Acidic side chains, a few exposed greasy ones and a loop with accessible backbone lay side by side at this site on the glycine cleavage system protein GcvH from a Planctomycetota bacterium. A minibinder had to find partners for the polar groups while covering the hydrophobic ones. All structures and binding effects described here were computed, and none were measured.

Target sequence: MAETRYTEKHEWARLEDDGLVTCGITQHAVDELNDLTFLDYRVAAGDTVEQGQVFGEIDSVKATSELFAPVSGTVEEINERFTSEDELPAINASPQGEGWMIKIKPSDASQHGALLDEAAYEAHCG

Starting binder: SLDEIRYRIERVLRRFIEDVDSLSDEELLEQLERAHDRYEREGKKRGRLMAEYLIEEFREALRQQ

This is the structural model for those sequences.
Amino acid sequence: MAETRYTEKHEWARLEDDGLVTCGITQHAVDELNDLTFLDYRVAAGDTVEQGQVFGEIDSVKATSELFAPVSGTVEEINERFTSEDELPAINASPQGEGWMIKIKPSDASQHGALLDEAAYEAHCG
Amino acid sequence: SLDEIRYRIERVLRRFIEDVDSLSDEELLEQLERAHDRYEREGKKRGRLMAEYLIEEFREALRQQ
Repeated sequence: MAETRYTEKHEWARLEDDGLVTCGITQHAVDELNDLTFLDYRVAAGDTVEQGQVFGEIDSVKATSELFAPVSGTVEEINERFTSEDELPAINASPQGEGWMIKIKPSDASQHGALLDEAAYEAHCG
Repeated sequence: SLDEIRYRIERVLRRFIEDVDSLSDEELLEQLERAHDRYEREGKKRGRLMAEYLIEEFREALRQQ
């Protein structure tokens, strides 16, 4: 069964049954950013990332935010849909579903389980 | 802050032009207005709104110097 954990920086990380970690931003982050205008990926498939490394920047009409890798590993896939500005509303509509941003093949299996569970993340948001 | 607004404008403009770091604030504003017009012509509503917001914020920040 897939398990979703969270960072303090408002990324979600779902450990899939095949061992990949799918990542994106939470509904809380979307609510704060509002209308998204651009997603600038700083990584590509095949790149290595470290936990906490910036993998991209996302812009809305009024704000910009850095996007941080929730776990270390190899980027298996970026969601190429969001290289088109026209597709970004799918992130607003379904941030933890169709709005997924990257998939990471984790290099350290302990990192995901050390992330915030849902209750801890909700407490972090206040 | 003016520096944060300038950074965002530069990131927007790098999508359209290569030599952003050499631009004066007046040139940044000029290029941002051209980016606004491009977004409008292409029907990119959210991009147009972002450019409008940044133009207003940049002008206000420059007035307060």

In the starting model, the binder's helix 1 faced the target strands carrying Phe38, Glu57 and Asp59 and reached the turn from Ser60 to Ala63. Helix 3 lay against target Thr37, Val61 and Lys62. Each candidate was made from, and compared with, the best design up to that point, called the parent. Changes always refer to binder residues.

With arginine 15 to glutamine swapped into helix 1, the binder was predicted to bind about as well as the parent. Glutamine still lay against target Phe38 but gave up the salt bridge to Asp59, suggesting that this charge pair contributed little. The parent was kept.

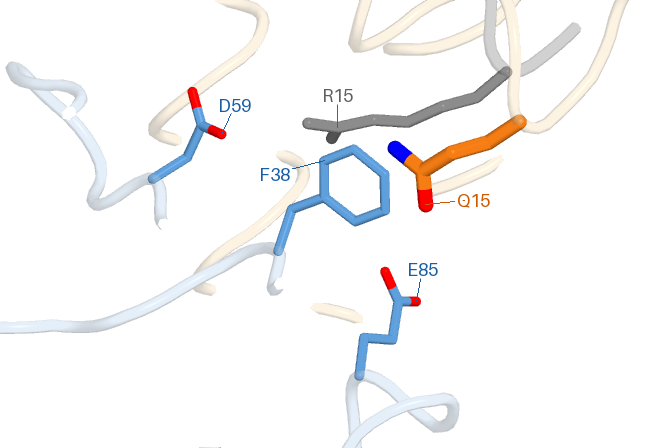
Arginine 15 to glutamine near target Phe38, Asp59 and Glu85, with the old side chain gray, the new one orange and target residues blue. The close-ups each come from a single predicted structure, whose polar contacts are dashed; only those that persist from model to model count as bonds in the text.

The candidate bearing arginine 8 to alanine and tyrosine 53 to arginine fell far short of the parent in the predictions, and could not be placed reliably on the target. Arg8 had hydrogen-bonded to the target backbone from Ser60 to Ala63, which alanine's methyl group cannot do. Tyr53, on helix 3, had rested on target Val61 and Lys62. Both changes disturbed the hold on one turn, and either could have been responsible.

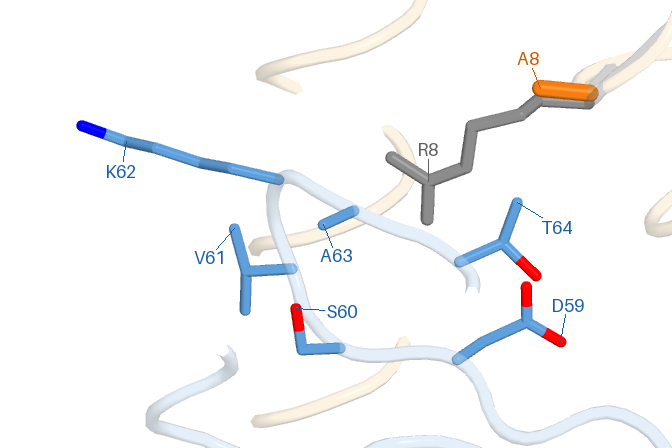
Arginine 8 to alanine, overlaid on the parent's pose, beside target Asp59 through Thr64.

Arginine 46 to proline, at the start of helix 3, was predicted to stabilize binding and gave a new parent. Arginine had packed against target Asp35 and Pro89 and hydrogen-bonded to the backbone of Leu36 and Glu85, whereas proline only grazed Asp35, Leu36, Thr37 and Val61. The contacts did not explain the gain. Proline often suits the first turn of a helix and may have steadied this one.

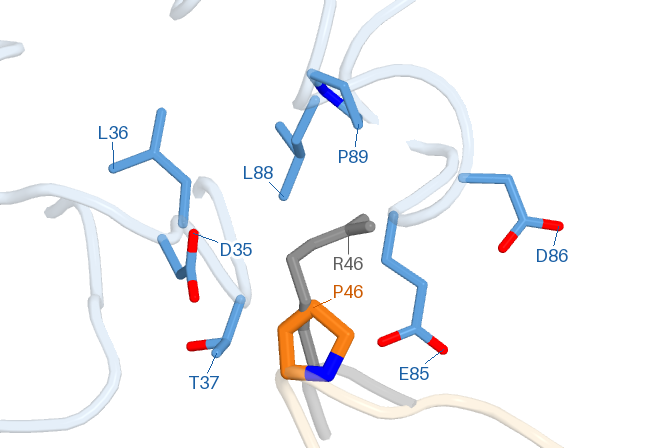
Arginine 46 to proline near target Asp35, Leu36, Thr37, Glu85 and Pro89.

Next to the parent, a candidate with tyrosine 39 to asparagine, methionine 50 to serine and tyrosine 53 to phenylalanine was predicted to bind far worse. No dependable pose emerged. Tyr39, on helix 2, had only brushed target Glu85, while Met50 had covered Thr37 and Val61. Serine may have been too short for that space, but the lost ring at 39 or hydroxyl at 53 could also have mattered.

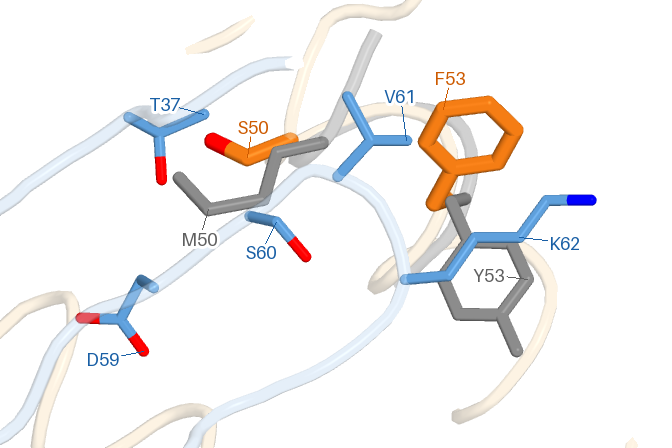
Methionine 50 to serine and tyrosine 53 to phenylalanine, overlaid on the parent's pose, near target Thr37, Val61 and Lys62.

For modelled binding, the combination of tyrosine 39 to phenylalanine, leucine 49 to methionine and methionine 50 to glutamine was beneficial, and all three were carried forward. Gln50 preserved the packing on target Thr37 and Val61 and added hydrogen bonds to Thr37 and the Ser60 backbone. Met49 lay on Val61 as leucine had, and Phe39 made no lasting target contact. An amide of roughly methionine's reach plausibly suited this partly polar spot, though its contribution was not isolated.

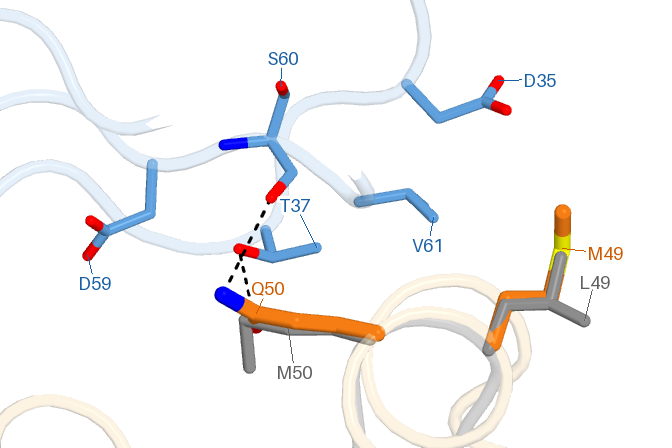
Methionine 50 to glutamine and leucine 49 to methionine beside target Thr37, Ser60 and Val61.

Swapping arginine 8 to lysine left a far weaker predicted binder. Arginine had hydrogen-bonded to the target backbone from Ser60 to Ala63 and to Thr64, while lysine reached only the Lys62 backbone. Since the charge was unchanged, the turn apparently needed the broad guanidinium group, which donates hydrogen bonds in several directions at once.

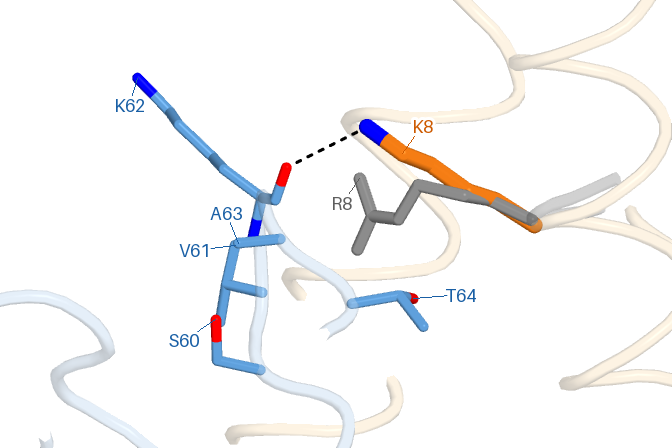
Arginine 8 to lysine at the target stretch from Ser60 to Thr64.

The binder carrying glutamine 50 to leucine and tyrosine 53 to tryptophan badly underperformed the parent in the modelling, with its position on the target left uncertain. Leucine could not supply the hydrogen bonds Gln50 had made to target Thr37 and Ser60. Tryptophan may also have been too bulky for tyrosine's place on Val61 and Lys62.

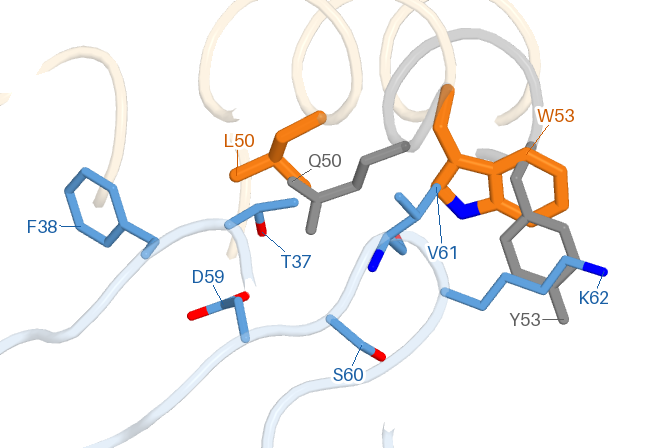
Glutamine 50 to leucine and tyrosine 53 to tryptophan near target Thr37, Ser60, Val61 and Lys62.

Arginine 15 to serine together with proline 46 to valine was predicted to be strongly destabilizing for binding, and yielded no trustworthy pose. In the parent, Arg15 lay on target Phe38 and paired with Glu85, while Pro46 made only glancing contact. Serine is probably too short to cover Phe38 as glutamine had, and valine lacks proline's backbone constraint. The two effects could not be separated.

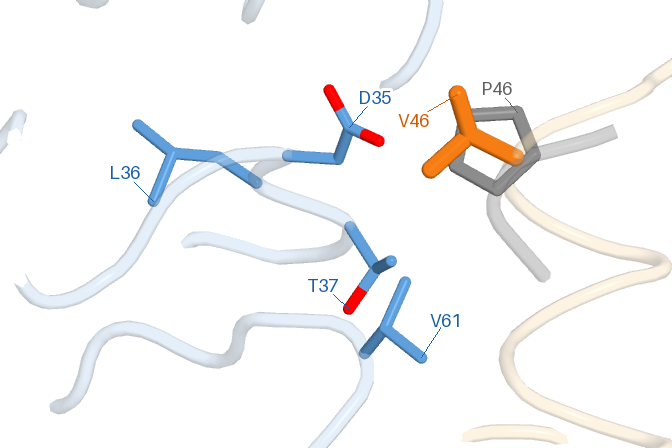
Proline 46 to valine near target Asp35, Leu36, Thr37 and Val61.

Compared with the parent, the arginine 11 to histidine candidate was expected to bind far worse. From helix 1, Arg11 had formed salt bridges with target Asp40, Glu57 and Asp59. Histidine still hydrogen-bonded to Glu57 and Asp59, but the salt bridges vanished, as did the one between binder Lys44 and target Asp86. A new hydrogen bond from binder Gln50 to Asp59 did not compensate. This acidic cluster seemed to need a long, fully charged side chain, even with target Arg42 nearby.

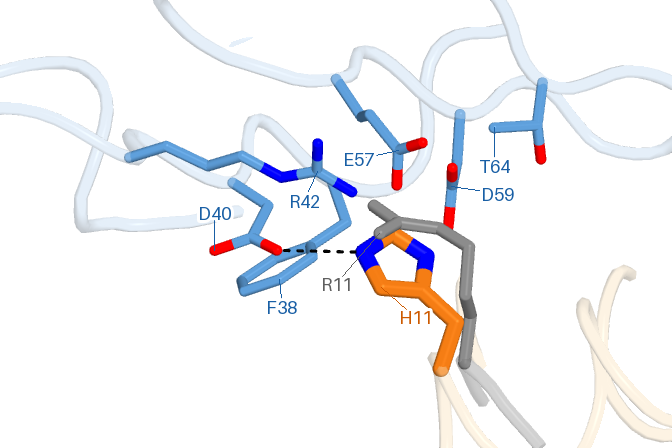
Arginine 11 to histidine among target Asp40, Arg42, Glu57 and Asp59.

Glutamate 10 to leucine with glycine 47 to leucine was beneficial for predicted binding, and this candidate became the parent. Gly47, on helix 3, had scarcely reached target Thr37, whereas leucine packed against Thr37 and Glu85. Binder Arg15 also gained a hydrogen bond to the Thr37 backbone. Filling the gap at 47 was a likely reason, although Leu10, which had no persistent target contact, may have helped by removing negative charge from a binder facing an acidic site.

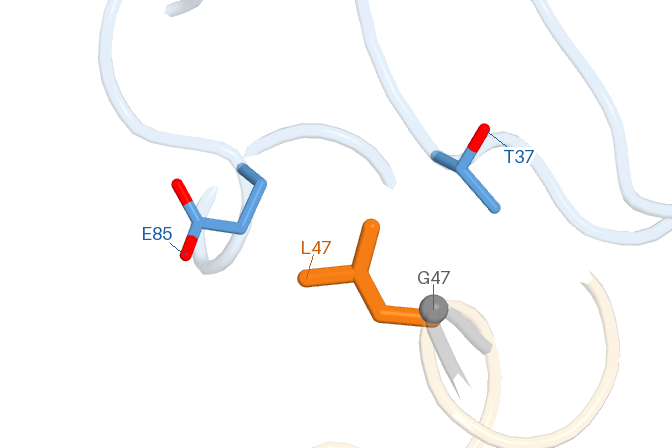
Glycine 47 to leucine beside target Thr37 and Glu85.

With leucine 23 to glycine and phenylalanine 58 to leucine, the design ended up a stronger predicted binder, and both were retained. Neither position, one in a loop and one on helix 3, held a steady target contact before or after. Elsewhere, binder Arg8 gained a salt bridge to target Asp59, and Arg11 and Val12 settled onto Phe38, while Arg15 lost its bonds to Thr37 and Glu85. The helices may have shifted subtly, but the cause was unclear.

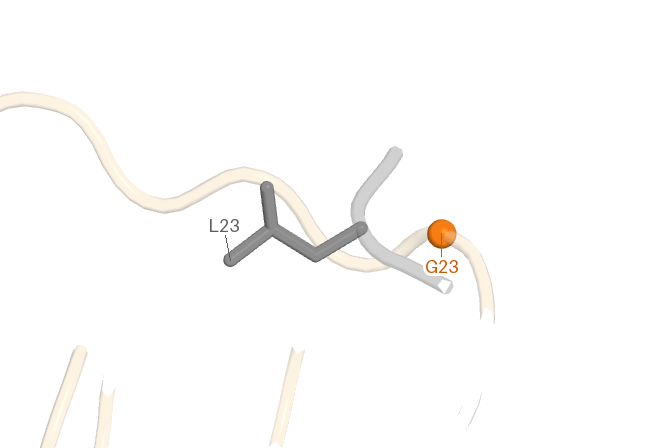
Leucine 23 to glycine, with no target residue near enough to be shown.

The candidate with arginine 15 to tryptophan, phenylalanine 16 to tryptophan and lysine 44 to tyrosine underperformed the parent in the predictions. Trp15 spread over target Phe38, Leu39 and Asp40 and hydrogen-bonded to Glu85, but Arg15's bonds to the Leu39 and Thr83 backbone were gone. Trp16 lacked phenylalanine's contact with Phe38, and binder Val12 also came away from that ring. In the loop, Tyr44 traded salt bridges with target Glu85 and Asp86 for packing and a backbone hydrogen bond at Glu85. The added aromatic surface apparently did not repay these losses.

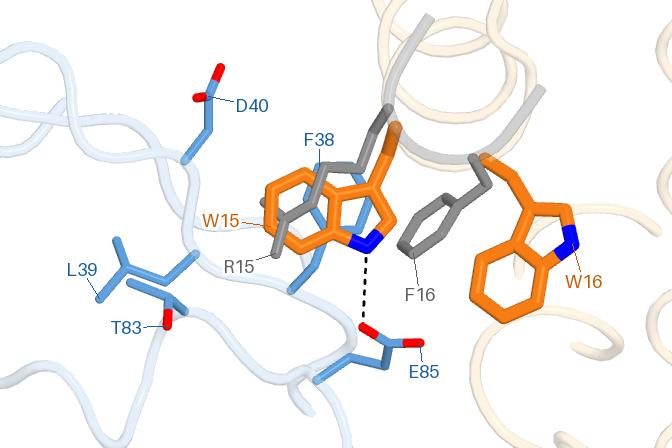
Arginine 15 to tryptophan and phenylalanine 16 to tryptophan near target Phe38, Leu39, Asp40, Thr83 and Glu85.

Tyrosine 7 to lysine plus tyrosine 53 to glutamate was computed to destabilize binding severely, leaving no convincing pose. Tyr7, on helix 1, had hydrogen-bonded to target Arg42 and Glu57. Its hydroxyl can both accept and donate, whereas lysine only donates and might repel Arg42. Glutamate at 53 removed the ring from target Val61 and Lys62, so either change could account for the drop.

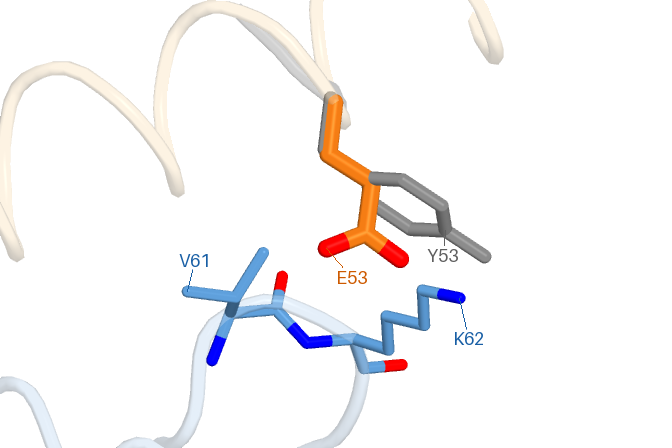
Tyrosine 53 to glutamate, overlaid on the parent's pose, beside target Val61 and Lys62.

Against the parent, the candidate combining phenylalanine 16 to arginine, leucine 47 to tyrosine and glutamine 50 to arginine was predicted to bind much worse. Arg16 paired with target Glu85, and Tyr47 hydrogen-bonded to Glu85 and the Thr37 backbone, but both positions lost contact with Phe38. Arg50 left Thr37 for Thr64 and the backbone of Ser60 and Val61. Binder Arg8 lost its bonds to that same backbone and to Asp59, suggesting that the two arginines competed.

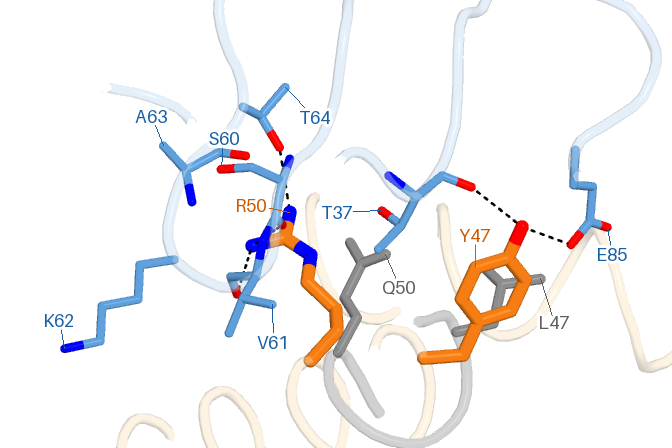
Glutamine 50 to arginine and leucine 47 to tyrosine near target Thr37, Ser60, Val61, Thr64 and Glu85.

Arginine 8 to histidine with glutamine 50 to leucine was highly detrimental to modelled binding, and the complex could not be confidently posed. Histidine is shorter than arginine and mostly neutral, so it was unlikely to span the target from Asp59 to Thr64 as Arg8 had. Leucine also removed the amide that bonded to target Thr37 and Asp59.

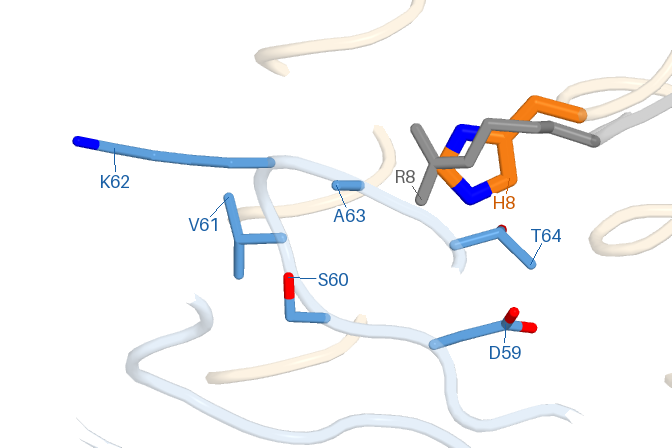
Arginine 8 to histidine beside target Asp59 through Thr64.

Swapping in phenylalanine 16 to histidine and leucine 47 to phenylalanine gave a much weaker predicted binder. His16 only skimmed target Glu85, and Phe47 kept Thr37 and Glu85 but missed Phe38. Both original side chains had packed on Phe38, and binder Val12 lost it too. Arg8 gave up its bonds to target Asp59 and the Ala63 backbone. The loosened hydrophobic cluster was a plausible cause, though neither change was tested alone.

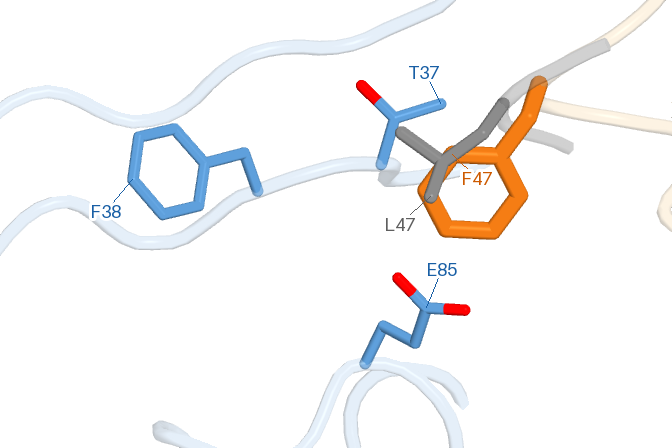
Leucine 47 to phenylalanine near target Thr37, Phe38 and Glu85.

The binder bearing leucine 47 to glycine and glutamine 50 to arginine trailed far behind the parent in the predictions. Glycine surrendered the packing on target Thr37, Phe38 and Glu85, keeping only a faint touch on Thr37. Arg50 bonded to Asp59, Thr64 and the backbone of Ser60 and Val61, while binder Arg8 again lost Asp59, Ser60 and Val61. The new bonds seemed largely to have been taken from Arg8.

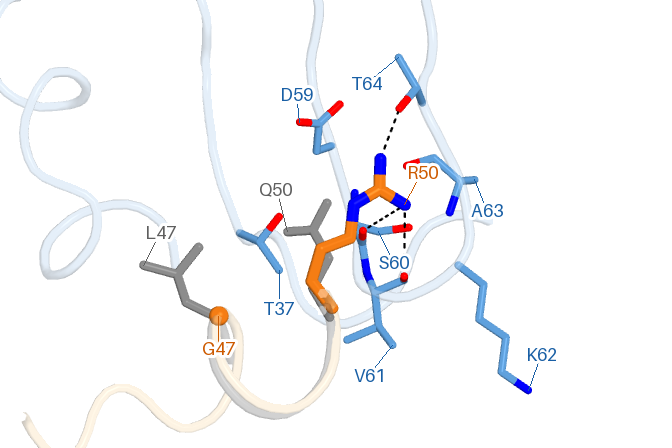
Glutamine 50 to arginine and leucine 47 to glycine near target Thr37, Asp59, Ser60, Val61 and Thr64.

The best design overall was the parent established by leucine 23 to glycine and phenylalanine 58 to leucine, which also carried Leu10, Phe39, Pro46, Leu47, Met49 and Gln50. It was predicted to bind far better than the start, with a confidently modelled interface.

Final binder: SLDEIRYRILRVLRRFIEDVDSGSDEELLEQLERAHDRFEREGKKPLRMQAEYLIEELREALRQQ

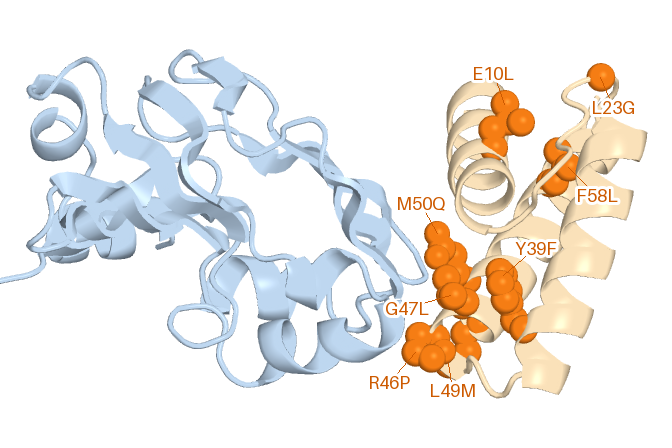
The whole final complex, with the target pale blue, the binder pale orange and side chains that differ from the start as orange spheres.

The predictions favored two binder arginines most clearly: Arg8 for the target turn from Ser60 to Ala63, and Arg11 for Asp40, Glu57 and Asp59. Lysine at 8 and histidine at 11 were each very costly on their own. Proline at 46 was favored over arginine despite making little contact.

The remaining preferences rested mostly on combined changes. Target Phe38 was best covered by binder Val12, Phe16 and Leu47, with a long side chain at 15, where glutamine had matched arginine in the starting design. Position 50 favored a medium-length amide beside target Thr37 and Asp59. Binder Met49 and Tyr53 covered target Val61, while Tyr7 met Arg42 and Glu57, and Lys44 paired with Glu85 and Asp86. The predictions argued against an arginine at 50 competing with Arg8, an aromatic ring or glycine at 47, a polar residue at 16, and replacing Tyr53.